The target was bacterial ribosome-binding factor A.

Target sequence: MSVERARRVASLVKQNVASILLEDSTRPEMRWITITDCVVTRDLKRADLYFTTIEQNLPLEKARQALEEEKGNIKRQLASRIVIKYMPDLRFIWDETVLIEKKIREIQDERSRSTERDT

Starting minibinder: MSKKEMLDILVERRLEMGVPPEVEAMKKIFSKFFRMIDQGYSFEEALAETMKDLAEFKEEVENQ

Modelled complex:
């Protein structure tokens, strides 16, 4: 029950925040930010928004800063777009999937060399 | 404990369980772990879920 409600809120928040970033005419650099996932706490008080950026167009630290500076405006626009009893606090988290991939590819390379040597 | 240190532990658990290091599967499983940590789950709770996902993937690979 509460897990399903949190998932529904997360889906609404993700979709609407993505639209807000794309449509922002005052900060057009927001178009370089992609919301990759949103997870809402079971008590519905916080939404964790995972993001990436095209570094060449908007470096990570600038993307993080822009999101934090615009958080209040994003919350206000979100409140006008969806009807929920309690608007969750927004937290923007850099999506670190690239680091995971790099580590696993390194392991694959080492495993291949080790296996070949042993055979 | 840093996310890098946690990733090293996950990689060691994968190795101990004999789970192949397939890139897309590991990205999915380990990303879920870190999302649980960000949500406030304990390391032990997130690790338990991750070990279940690793075991499930290993069975899937062995049956394919």
């Amino acid at each position: 029950m509460s897990v399903e409600r949190a998932r529904r809120v997360a889906s609404l928040v993700k979709q609407n925040v993505a639209s807000i970033l794309l449509e922002d005419s005052t900060r057009p650099e927001m178009r370089w930010i992609t919301i990759t996932d949103c997870v809402v706490t079971r008590d519905l008080k916080r939404a964790d928004l995972y993001f990436t950026t095209i570094e060449q167009n908007l470096p990570l630290e600038k993307a993080r800063q822009a999101l934090e500076e615009e958080k209040g405006n994003i919350k206000r626009q979100l409140a006008s777009r969806i009807v929920i009893k309690y608007m969750p606090d927004l937290r923007f988290i850099w999506d670190e999937t690239v680091l995971i991939e790099k580590k696993i590819r390194e392991i694959q390379d080492e495993r291949s060399r080790s296996t070949e040597r042993d055979t | 404990m840093s996310k890098k240190e946690m990733l090293d532990i996950l990689v060691e658990r994968r190795l101990e369980m004999g789970v192949p290091p397939e890139v897309e599967a590991m990205k999915k499983i380990f990303s879920k772990f870190f999302r649980m940590i960000d949500q406030g789950y304990s390391f032990e709770e997130a690790l338990a879920e991750t070990m279940k996902d690793l075991a499930e993937f290993k069975e899937e690979v062995e049956n394919q």

All structures and binding effects here were computed, and would need confirming by experiment.

## Step 1: F34Q/R35K

We began at the binder's second helix, where F34 rested on target I100, and R35 lay against target Y50 and formed a salt bridge with D37. F34Q/R35K was predicted to be a strongly affinity-reducing change. No reliable complex emerged, so neither mutation could be singled out. The starting design remained our template, the best design so far.

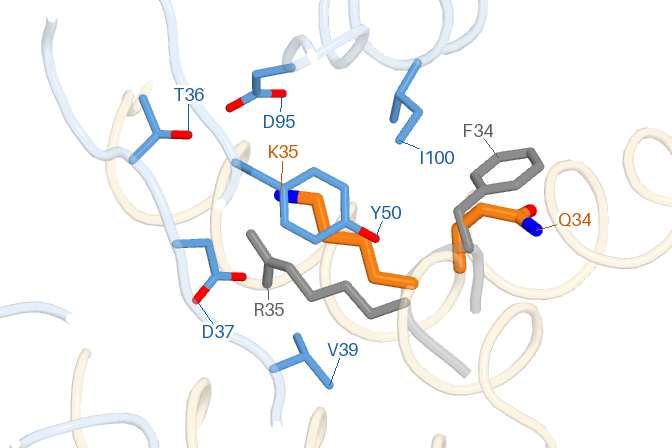
Binder R35K and F34Q near target D37, Y50 and I100, with old side chains gray, new ones orange and target residues blue. Each close-up shows one of several predicted models, with close polar atoms joined by dashes; only those that persist from model to model count as bonds in the text.

## Step 2: V23I/M26F/R35W

Binder V23 touched target E101, I104 and R105, M26 also met I104, and R35 paired with target D37. The variant lost much of its predicted affinity and could not be placed with confidence. Added bulk or the missing charge may have been responsible.

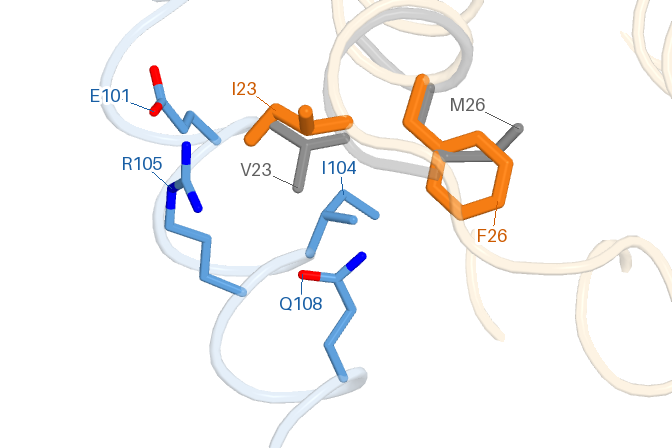
V23I and M26F, overlaid on the template's pose, near target E101, I104 and R105.

## Step 3: V11I/R35V/Y41L

Binder V11, in the first helix, sat against target K103 and I107, R35 held target D37, and loop residue Y41 grazed target R42. Modelled binding deteriorated sharply. The pose was uncertain, though removing the charge at 35 was again a suspect.

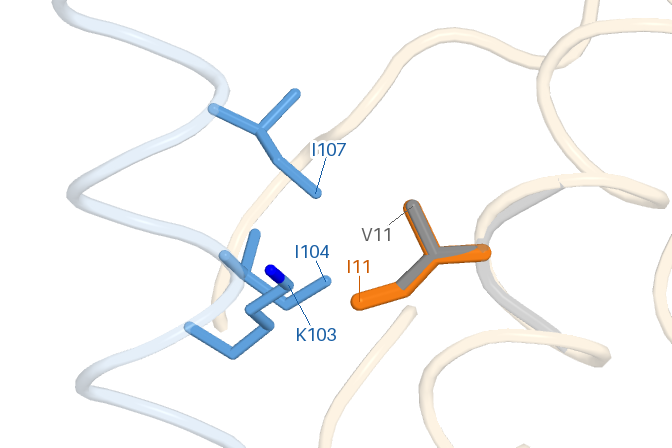
V11I, overlaid on the template's pose, near target K103, I104 and I107.

## Step 4: R14M/K27I/R35K

Binder R14 only brushed target I107. K27 touched target T97 and formed a salt bridge with E101, as R35 did with D37. Predicted affinity went up substantially, and this became the template.

M14 now packed against target I104, I27 reached I100 as well as T97 and E101, and K35 preserved the arginine's contacts. Covering the target helix's isoleucines with nonpolar side chains plausibly outweighed the lost salt bridge, although no mutation was tested alone.

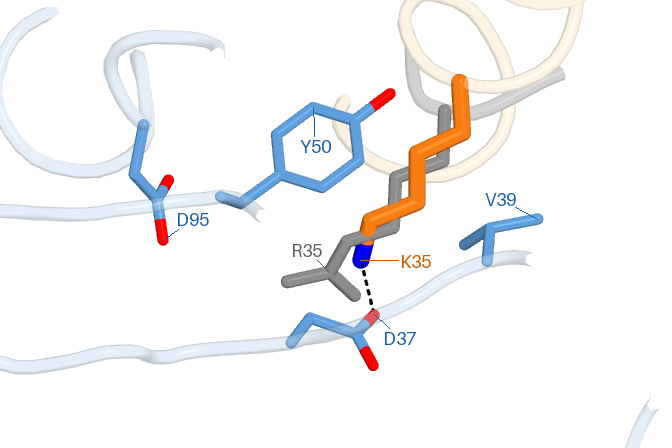
R35K beside target D37 and Y50.

## Step 5: D8S/E22M

Binder D8 formed a salt bridge with target K103, while loop residue E22 skimmed target I104 and Q108. Swapped into the template, D8S/E22M impaired predicted binding. S8 made no lasting contact and M22 stayed peripheral, suggesting that a useful charge pair had gone with nothing in return.

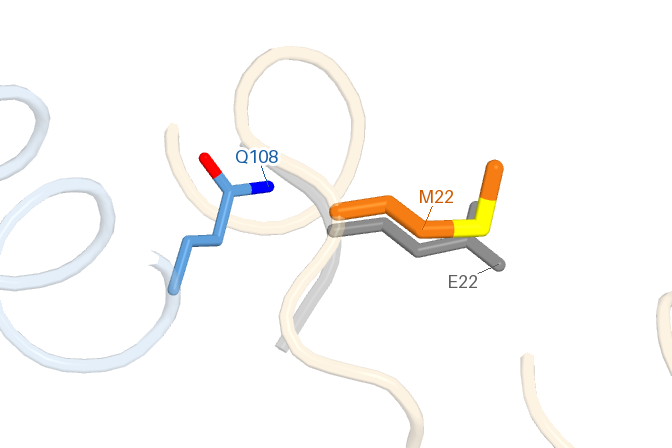
E22M beside target Q108.

## Step 6: L7I/V11F/I27K

All three binder residues faced the target helix: L7 at L99, I100 and K103, V11 at K103 and I107, and I27 at T97, I100 and E101. The prediction left affinity lower. F11 reached further, and K27 restored the E101 salt bridge, but I7 kept only L99. Positions 7 and 27 both let go of I100, which perhaps mattered more.

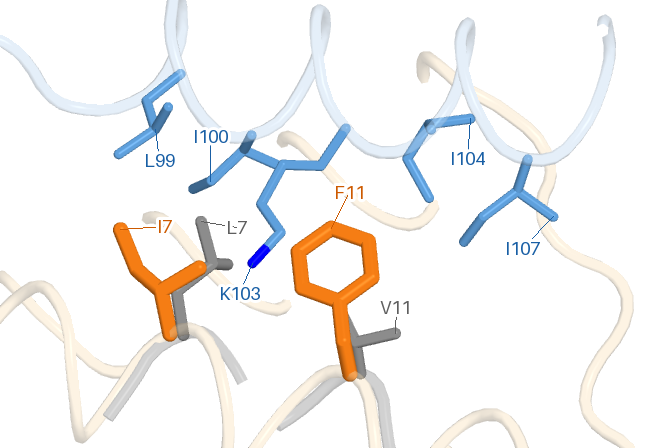
V11F and L7I along target L99, I100, K103, I104 and I107.

## Step 7: F34M/Q39R

Binder F34 leaned on target I100, and binder Q39 on V39 in a target strand. This pair was computed to reduce affinity. M34 found no stable partner, while R39 still touched V39. Either mutation could have carried the cost.

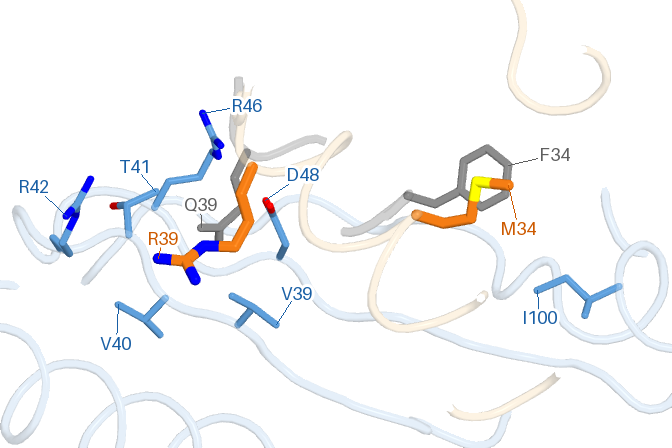
Q39R and F34M near target V39, R46 and I100.

## Step 8: I27H/K35L

Binder I27 covered target T97, I100 and E101, and K35 engaged target D37 and Y50. The variant lost a great deal of predicted affinity, and its placement was unreliable. A more polar residue at 27 and an uncharged one at 35 may have weakened two patches at once.

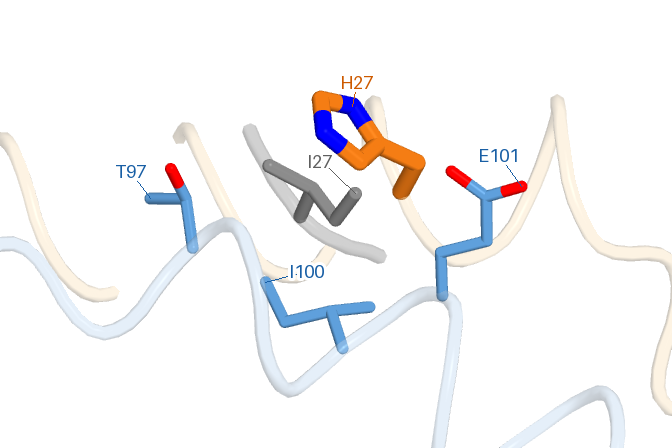
I27H beside target T97, I100 and E101.

## Step 9: V11F/A55K

Binder V11 contacted target K103 and I107, whereas A55, in the third helix, had no regular target partner. Binding deteriorated in the model. K55 made no steady contact either. F11 gained target I104, but binder M14 lost it, so the ring may have displaced a useful neighbour.

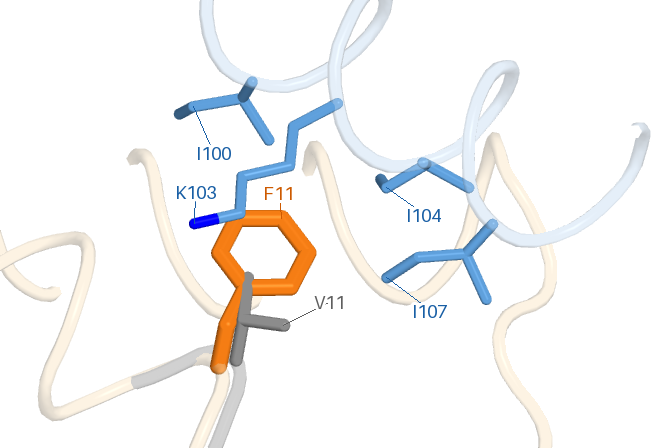
V11F among target K103, I104 and I107.

## Step 10: M14V/D38I

Binder M14 rested on target I104. D38 hydrogen-bonded to target Y50, made a backbone hydrogen bond with R91 and touched I93, though it sat near the similarly charged E96. Predicted affinity went down steeply, with no dependable pose. Isoleucine has no side-chain hydrogen bond to offer, and valine has less reach than methionine, so both could have hurt.

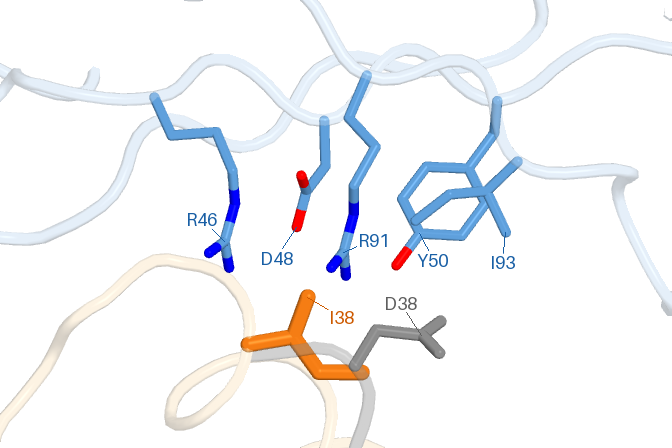
D38I, overlaid on the template's pose, near target Y50, R91 and I93.

## Step 11: R13L/Q39K

Binder R13 had no lasting target contact, and Q39 lay on target V39. In the template, these mutations severely impaired computed binding. Neither new residue engaged the target. Binder K3 traded packing against target E96 for a hydrogen bond to the W94 backbone, and F34 picked up E96, hinting that the interface had shifted.

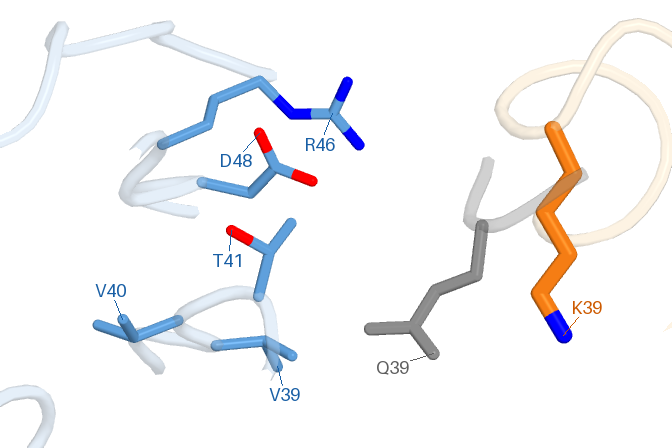
Q39K near target V39, T41 and R46.

## Step 12: I27S/K35L

We returned to binder I27, over target T97, I100 and E101, and K35, against target D37 and Y50. The calculation left affinity far lower. S27 hardly reached its partners, L35 disengaged, and binder D38 lost its hydrogen bonds to Y50 and R91, although F34 gained target E96. The damage apparently spread beyond the mutated sites.

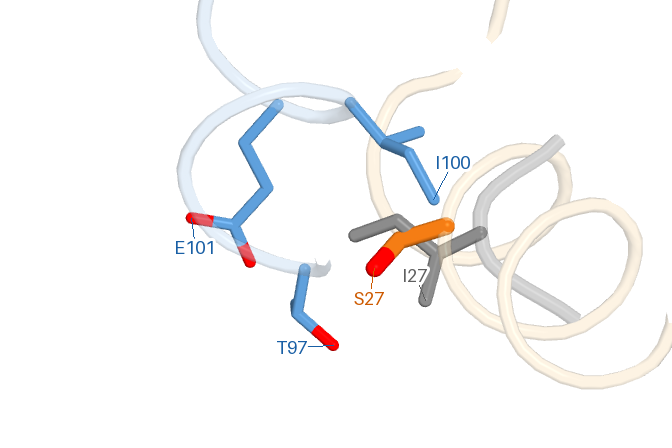
I27S beside target T97, I100 and E101.

## Step 13: P21Y/D38E

In the binder's loop, P21 touched target I107 and R111 and made a backbone hydrogen bond with Q108. Binder D38 met target Y50, R91 and I93. The change was predicted to be affinity-reducing. Y21 still packed but lacked the Q108 bond, and E38 gained a salt bridge with R91 and a backbone bond with R46 while losing Y50. The original geometry may have been worth more than an extra charge pair.

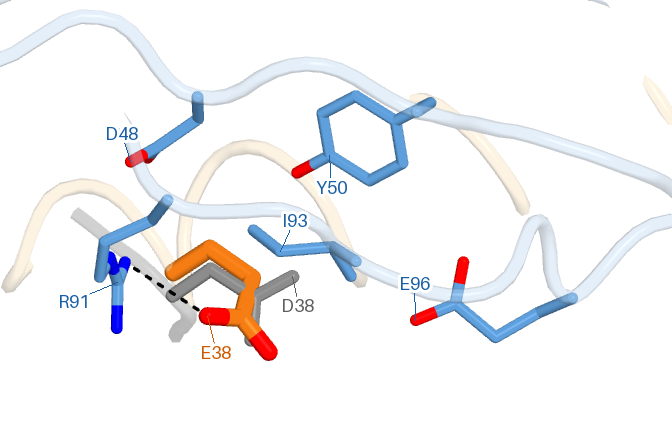
D38E among target Y50, R91, I93 and E96.

## Step 14: D38N/Q39I

These binder neighbours faced the target's strands, D38 at Y50, R91 and I93, and Q39 at V39. The variant lost predicted affinity heavily. Both new residues made backbone hydrogen bonds with target R46, and I39 added T41 and D48. N38 kept the Y50 bond but lost R91 and I93, which the added contacts perhaps could not replace.

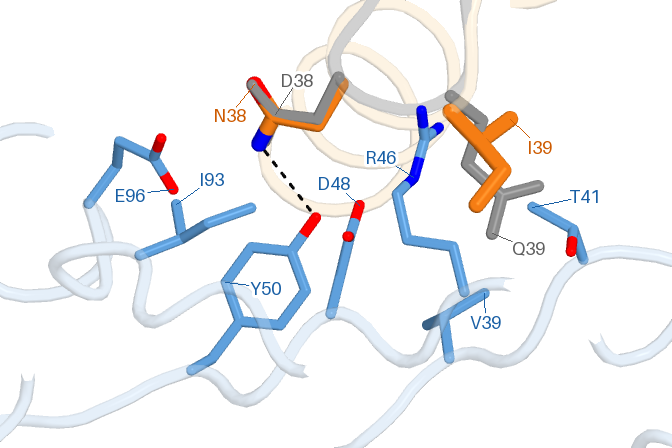
D38N and Q39I near target V39, R46, D48 and Y50.

## Step 15: P21K/E22I/F34V

Binder P21 met target I107, Q108 and R111, E22 brushed I104 and Q108, and F34 touched I100. Expected binding deteriorated greatly. There was no trustworthy pose to explain why, though losing proline may have loosened the loop.

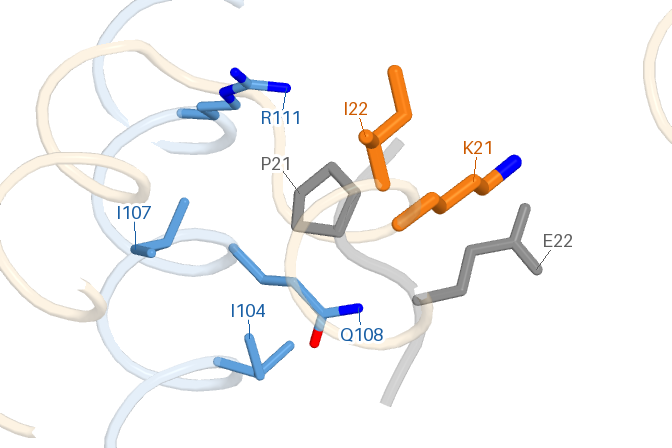
P21K and E22I, overlaid on the template's pose, near target I107, Q108 and R111.

## Step 16: M26I/Q39E

Binder M26 sat on target I104, and Q39 on target V39. Predicted affinity fell a long way. I26 kept its contact, but E39 scarcely reached V39. A new negative charge near target D48, or a beta-branched residue within the binder's helix, could have been costly.

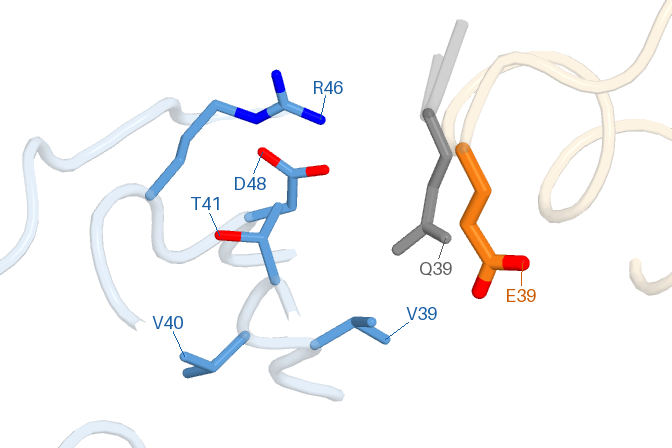
Q39E near target V39, R46 and D48.

## Step 17: A25P/F34Q

Binder A25, in the first turn of the second helix, had no steady target contact, while F34 packed against target I100. Swapped into the template, A25P/F34Q greatly boosted predicted binding, and both mutations were kept.

P25 still had no target partner, Q34 only grazed E96 and I100, and binder D38 was no longer close to target E96. The contacts explained little, though reduced repulsion or a stiffer helix start might have helped. Recall that F34Q also appeared in step 1, so its company apparently mattered.

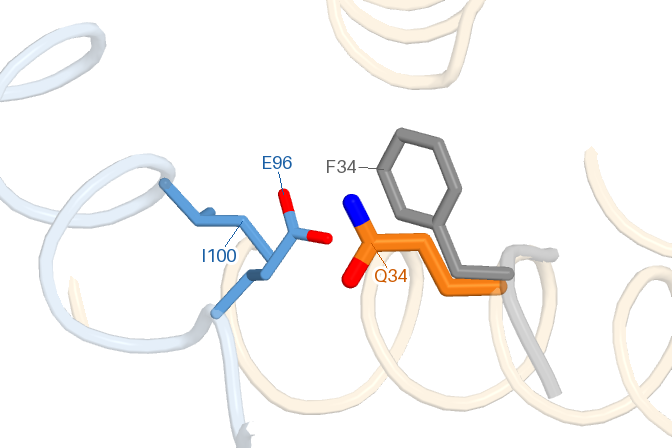
F34Q beside target E96 and I100.

## What the predictions favored

The best design came from step 17. It carried R14M/A25P/K27I/F34Q/R35K, had a confidently modelled interface, and was predicted to bind far better than the start.

Final sequence: MSKKEMLDILVERMLEMGVPPEVEPMIKIFSKFQKMIDQGYSFEEALAETMKDLAEFKEEVENQ

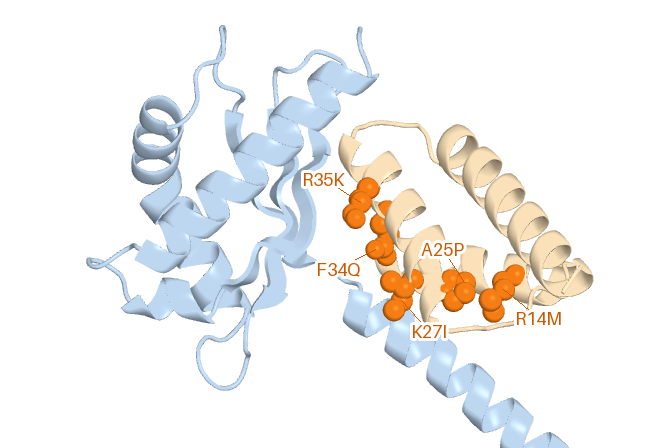
The final complex, with the target pale blue, the binder pale orange and mutated side chains as orange spheres.

Along the target helix, the predictions favored nonpolar cover: binder L7, I27 and F30 on I100, and M14, V23 and M26 on I104. Around these sat a compact V11, the loop proline P21, and salt bridges from binder K3 to target E96 and from D8 to target K103.

On the target's strands, they favored a positive residue at binder position 35 for D37, aspartate at 38 for Y50, R91 and I93, and neutral glutamine at 39 for target V39.

Because mutations always came in groups, the cautions were inferences too. The predictions argued against an aromatic ring at binder position 11, polar residues at 27, uncharged residues at 8 or 35, and replacing P21, D38 or Q39, even when the replacement made more contacts.